The target is a PepSY domain-containing protein from Aquificaceae.

Target sequence: MKVLVILLFASLSFAGSYHDCIRNAVAIERAIEVARDYVGKPFKVWIGQSKRTGECYWKVNGTEGYIILKAETGEIIKFYRNR

Starting minibinder: SLDIDKSKIKYVRVNVLVDEDRGIVTYTYDFLDKNVNLLKRAIVIDEIPPDLSDETIDRFILETLAEVFGIPPEKGVDLSKHHSGKDPFHIVLN

Modelled complex:
């Protein structure tokens, strides 16, 4: 087990980390629901991962702004309104 | 062409893979219902555009959705805003 895990990290160091972001994130509809009060009509939604810390975020563009949420909790990190 | 009920599509998940060695861009379009179930997958392969920018790629995605898949985006949508790099993303449909 440990030897196999080490080999996977050596060859696939960061591939599983983003996949883990997706798997552990709150549902996309929850992210959109939270975002709707801040960004107007959401039209683009994705998961970003910090290269520095590995932390995962839901990111949402809408007609009136942009918001970043913690992926695992839906907690608002920051938002920007167009205007 | 899509042979599914387009009114059931809630999201289009797009993954873009640039292969500079082969000179191609591969676009994977996942058509998802409101519960994020995969209704259909389509793969479009094209030459790398002369202007390989997020804006050019995103414009091609929207044009392909409208012209090939019959799913015109809402007016004024800018897919490149605040998104850079290679992360898959979801276009939210009405």
């Amino acid at each position: 087990m440990k030897v196999l895990v080490i080999l996977l990290f050596a060859s696939l160091s960061f591939a599983g980390s983003y996949h883990d972001c997706i798997r552990n994130a709150v549902a996309i509809e929850r992210a959109i629901e939270v975002a709707r009060d801040y960004v107007g009509k959401p039209f683009k939604v994705w998961i970003g991962q910090s290269k520095r810390t590995g932390e995962c975020y839901w990111k949402v563009n809408g007609t009136e702004g942009y918001i970043i949420l913690k992926a695992e909790t839906g907690e608002i990190i920051k938002f920007y309104r167009n205007r | 062409s899509l042979d599914i009920d387009k009114s059931k599509i809630k999201y289009v998940r797009v993954n873009v893979l640039v292969d500079e060695d082969r000179g191609i861009v591969t676009y994977t379009y996942d058509f998802l219902d409101k519960n994020v179930n995969l209704l259909k997958r389509a793969i479009v392969i094209d030459e790398i555009p002369p202007d390989l920018s997020d804006e050019t790629i995103d414009r091609f995605i929207l044009e392909t959705l409208a012209e090939v898949f019959g799913i015109p985006p809402e007016k004024g949508v800018d897919l490149s805003k605040h998104h850079s790099g290679k992360d898959p993303f979801h276009i939210v449909l009405n």

All structures here were computed rather than measured, so every effect on binding is a prediction.

## Variant 1

One would expect the K81L/H83R/F89I variant to bind far more weakly than the starting design. In the original binder, the backbone of K81 hydrogen-bonded to target N61, while H83 and F89 packed against target K44 and W46, with H83 also hydrogen-bonding to that lysine. The variant had no reliable pose. Arginine beside a target lysine may have been repelled, but no edit was isolated.

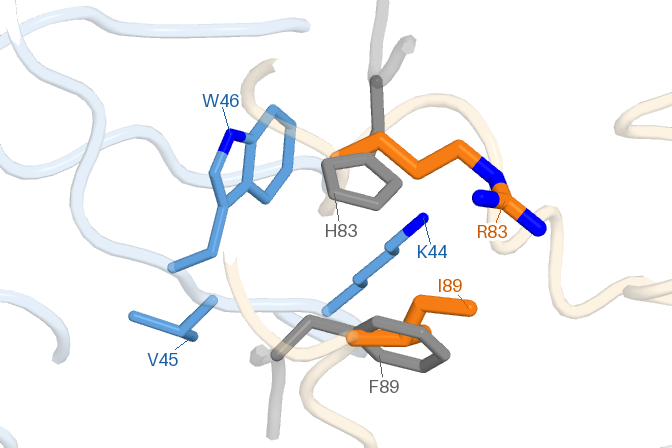
F89I and H83R overlaid on the earlier pose near target K44, V45 and W46, with old side chains gray, new ones orange and target residues blue. Only one of the repeated predictions is pictured each time, with dashes for its possible hydrogen bonds; the text follows the consensus of the predictions, so the two can differ.

## Variant 2

The predicted grip of the E74S/D78N/H90K/V92Q variant loosened greatly, and its placement became uncertain. Serine removed the salt bridge from binder E74 to target K41. Binder H90 and V92, on strand 4, had paired backbones with target V45 and F43 and covered target I28 and I32, a greasy surface probably ill suited to lysine and glutamine.

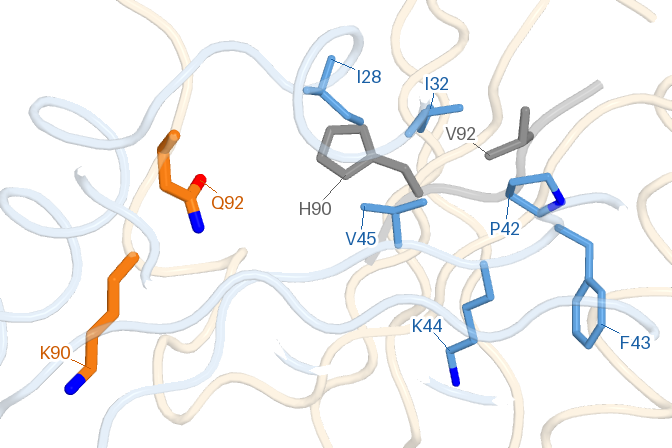
V92Q and H90K on the earlier pose, near target I28, I32, F43 and V45.

## Variant 3

Taken together, S80D/H82E/V92E appeared to disfavor binding strongly in the model, leaving no dependable complex. Binder S80 had only grazed target K44, but H82 had rested on target Y66, and V92 on target I32, P42 and F43. Burying a carboxylate in place of that valine would plausibly be costly.

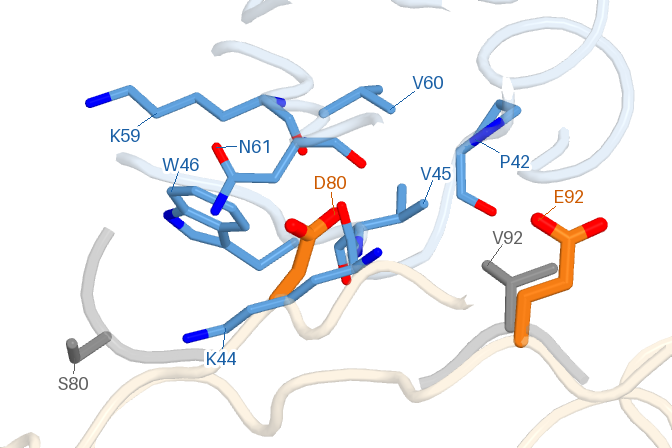
V92E and S80D on the earlier pose, near target P42, K44 and N61.

## Variant 4

The D78L/P88E/H90Y variant was predicted to bind far less strongly than the running best, still the starting design. Binder P88 had lain against target Y18, and H90 had hydrogen-bonded to the backbone of target V45. Replacing proline may have relaxed the loop leading into strand 4, though there was no trustworthy pose to check.

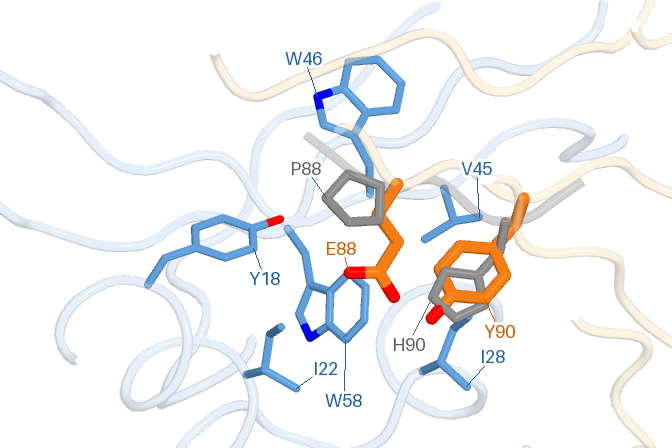
H90Y and P88E on the earlier pose, near target Y18, I28 and V45.

## Variant 5

Judged against the running best, D58E/D78S/F89Y/N94D conferred greatly diminished predicted binding, with no settled pose. Binder D58 and D78 had been marginal to the interface. The other edits added a hydroxyl to the ring beside target K44 and W46 and charged the residue that had hydrogen-bonded to target K41. Their effects could not be separated.

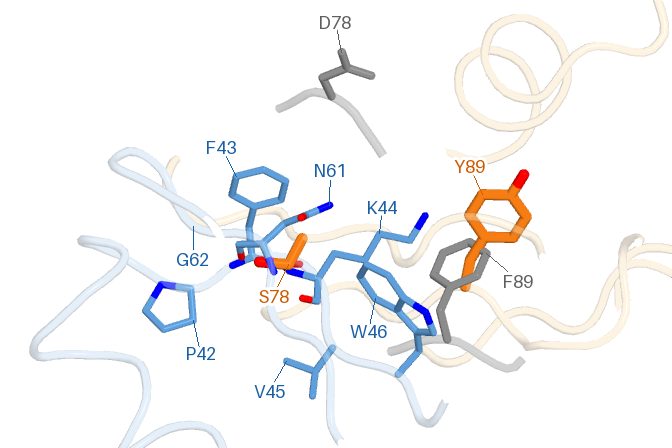
F89Y and D78S on the earlier pose, near target F43, K44, W46 and N61.

## Variant 6

One would expect E74Q/F89W/V92I to bind much more weakly than the running best. The model could not place it firmly. Glutamine gave up the charge pairing with target K41, while tryptophan and isoleucine added bulk where strand 4 already lay against the target, perhaps crowding it.

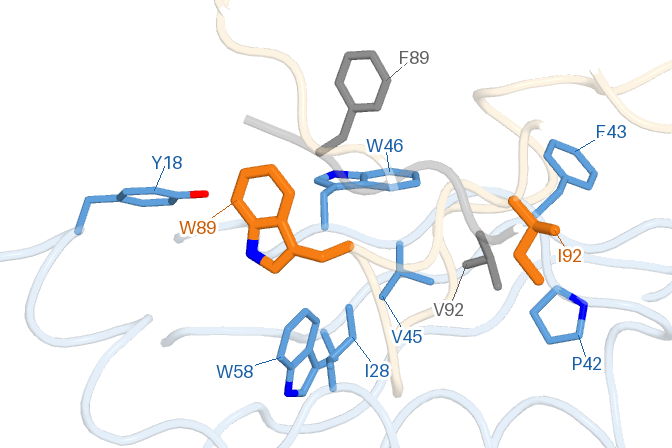
V92I and F89W on the earlier pose, near target P42, F43, V45 and W46.

## Variant 7

The modelled grip of V77A/D78E/I91T loosened sharply, and no convincing pose emerged. Binder V77 had packed against target F43, which D78 and I91 only brushed. Alanine and threonine offered that ring less nonpolar surface, a possible cause of the loss.

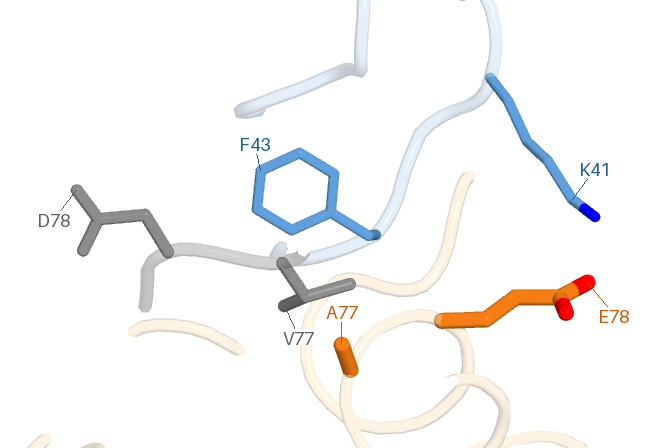
V77A and D78E on the earlier pose, near target K41 and F43.

## Variant 8

Taken on its own, K81R appeared to favor binding in the prediction, and it became the running best. Binder K81 had used its backbone to bond with target N61, whereas the arginine hydrogen-bonded to target N82. Its longer reach may have helped in this setting.

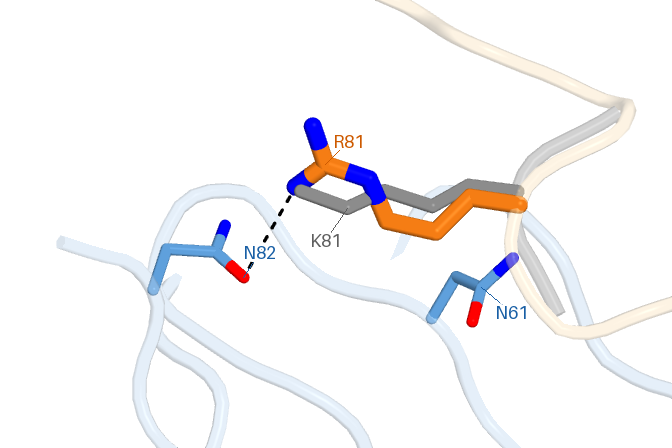
K81R with target N61 and N82.

## Variant 9

The I24T/S84D/D87E/H90F variant was computed to bind more strongly than the running best, and all its edits were carried forward. Binder F90 gave up histidine's side-chain hydrogen bond but kept the backbone pairing with target V45 and the packing on target I28 and V45. A nonpolar ring plausibly suited that patch, although it cannot take sole credit.

Binder E87 lay against target Y18 as aspartate had, T24 and D84 made no lasting contact, and F89 lost touch with target W46.

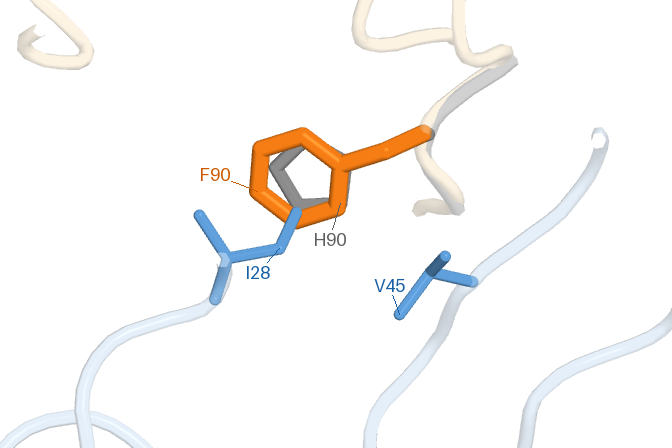
H90F with target I28 and V45.

## Variant 10

Judged against the new running best, K34S/L79V/H82Y conferred much poorer predicted binding and an unresolved pose. Binder K34 had scarcely reached target E29, but L79 had held target K44 through packing and a backbone hydrogen bond. Shorter, branched valine may have disturbed that hold, or tyrosine may have been too large beside target Y66.

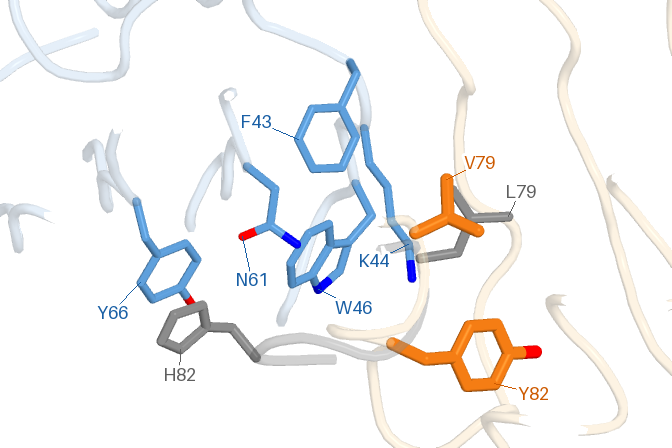
H82Y and L79V on the earlier pose, near target K44, N61 and Y66.

## Variant 11

One would expect E87Q/F90Y/V92I/N94L to bind far more weakly than the running best. Yet binder Q87 and Y90 kept their predecessors' contacts, I92 added packing on target P42 and V45, and F89 regained target W46. L94 lost only a faint touch on target K41. These contacts did not explain the drop, a reminder that more packing need not mean better predicted binding.

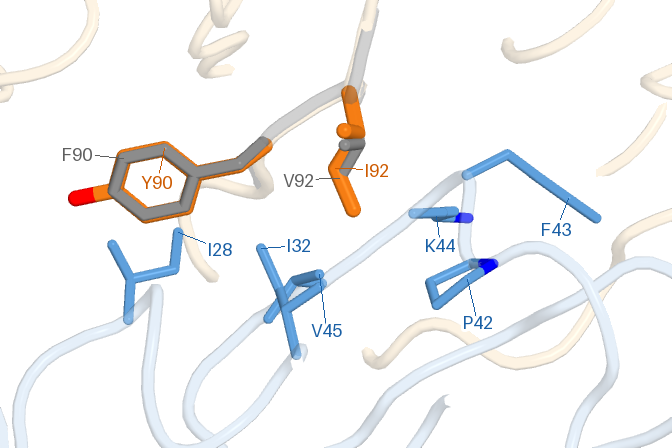
V92I and F90Y with target I28, I32, P42, F43 and V45.

## Variant 12

The computed grip of E74K/H82N/F89H loosened markedly, and its docking was uncertain. Lysine turned the salt bridge with target K41 into a likely repulsion. The other edits removed the ring that lay on target Y66 and put a smaller, more polar ring against target K44.

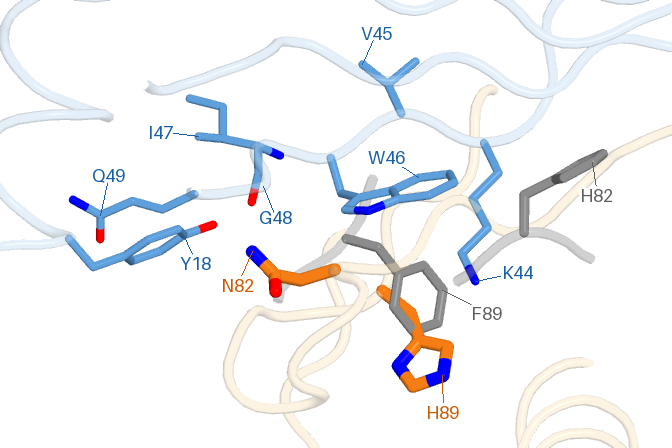
H82N and F89H on the earlier pose, near target K44, V45 and W46.

## Variant 13

As a group, L79V/H83K/F90V appeared to disfavor binding heavily, with no credible modelled pose. Binder L79 and H83 had both engaged target K44, and lysine would bring a like charge beside it. Valine at binder position 90 probably covered target I28 and V45 less fully than a ring.

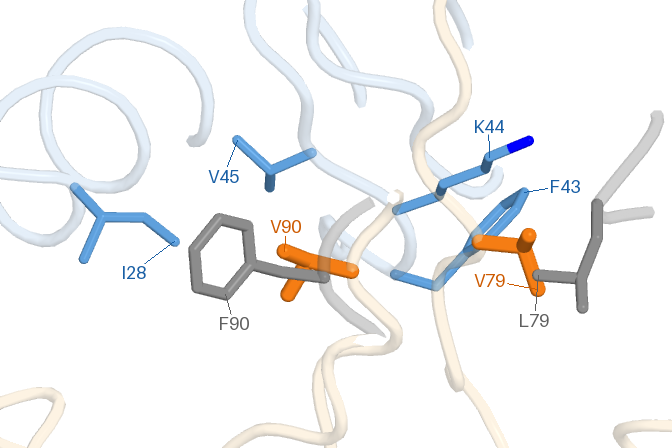
F90V and L79V on the earlier pose, near target I28, K44 and V45.

## Variant 14

The D54N/P73L/R81K variant was predicted to bind more strongly than the running best and replaced it. Binder N54 and L73 made no steady target contact. Restoring K81 dropped the hydrogen bond to target N82 but kept the backbone bond to target N61, which R81 had also been making by then. Nearby, binder L79 gained packing on target F43, and H82 a hydrogen bond to target N61.

The loop may have settled differently without its proline. Arginine was evidently dispensable here, though the reversal was not tested alone.

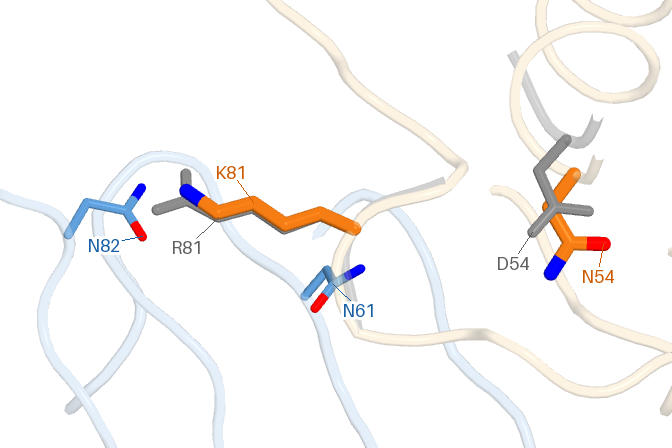
R81K and D54N, with target N61 and N82.

## Variant 15

Judged against the running best, F89L conferred greatly diminished predicted binding and left the pose in doubt. Binder F89 had packed against target K44. Leucine is also hydrophobic, so this isolated edit suggested that phenylalanine's flat shape mattered, whether against the lysine or in supporting the binder's own fold.

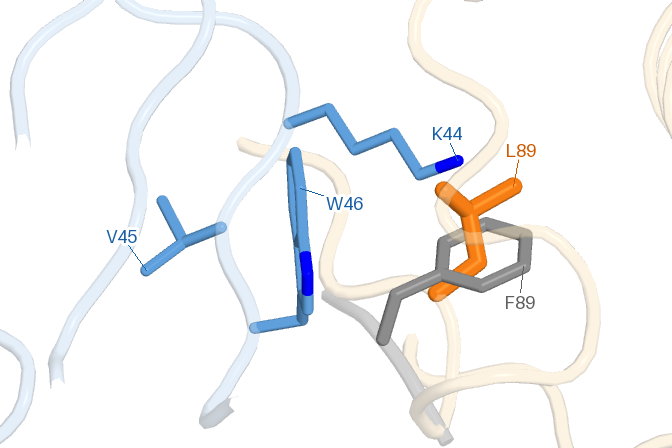
F89L on the earlier pose, near target K44, V45 and W46.

## Variant 16

One would expect N35Q to bind about as tightly as the running best, and it was not kept. Both amides merely skimmed target E29, so the extra length probably made little difference at this edge.

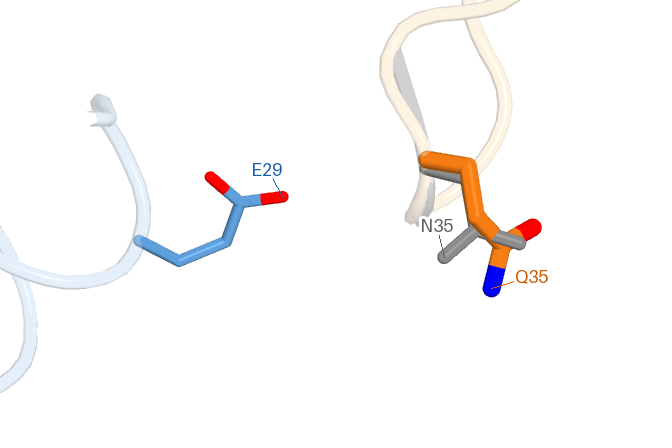
N35Q with target E29.

## Variant 17

The predicted grip of K81H/H82L/F89W loosened severely, without a well-defined pose. Binder K81 and H82 had both bonded to target N61, and H82 had packed on target Y66. Leucine has no side-chain hydrogen-bonding group, and tryptophan may have fitted poorly against target K44.

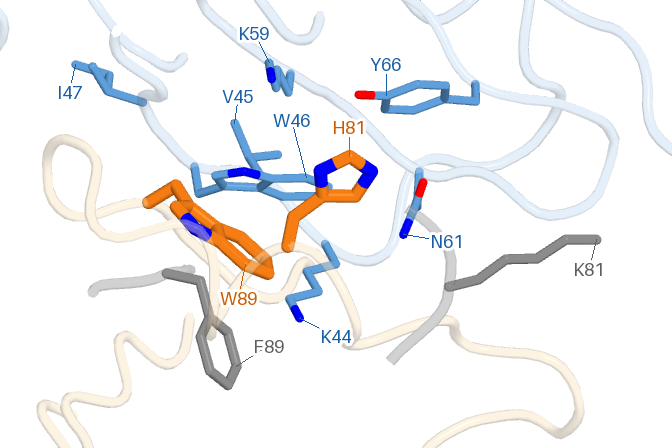
F89W and K81H on the earlier pose, near target K44, W46 and N61.

## What the predictions favor

The best design overall was variant 14, carrying I24T/D54N/P73L/S84D/D87E/H90F. It had a confidently modelled interface and far better predicted binding than the start.

Final sequence: SLDIDKSKIKYVRVNVLVDEDRGTVTYTYDFLDKNVNLLKRAIVIDEIPPDLSNETIDRFILETLAEVFGIPLEKGVDLSKHHDGKEPFFIVLN

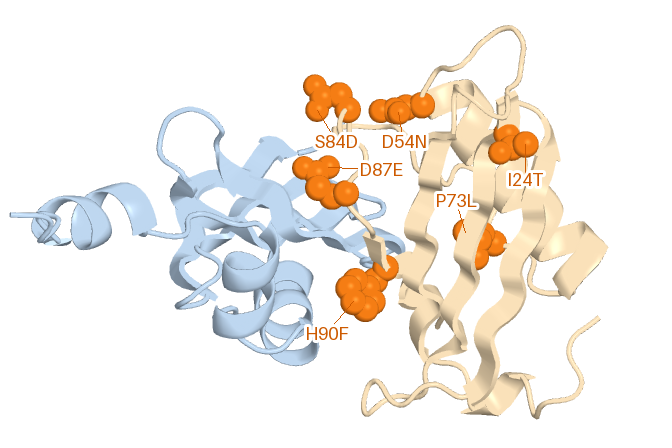
The final complex, with the target pale blue, the binder pale orange and side chains differing from the start as orange spheres.

The predictions favor a binder strand that pairs backbones with target F43 and V45 and covers the hydrophobic patch around target I28 and I32. Binder F90 and V92 did this, with Y11 adding cover. Phenylalanine at binder position 89, against target K44, had the most direct support: leucine alone was very damaging, and every variant with another residue there fared badly.

The other preferences rest mostly on grouped edits. In the binder's loop, they favor nonpolar V77 and L79 on target F43, acidic E74 opposite target K41, and histidines at 82 and 83, which both pack and hydrogen-bond, the former with target Y66 and N61, the latter around target K44 and W46. Binder E87 and P88 cover target Y18, and position 81 accepts lysine or arginine.

The predictions argue against polar or charged side chains on the hydrophobic patch, new positive charges beside target K41 or K44, and resizing binder residues 79, 89 and 92. Binder K10 remained close to the like charge of target R36, and no variant tested relieving it.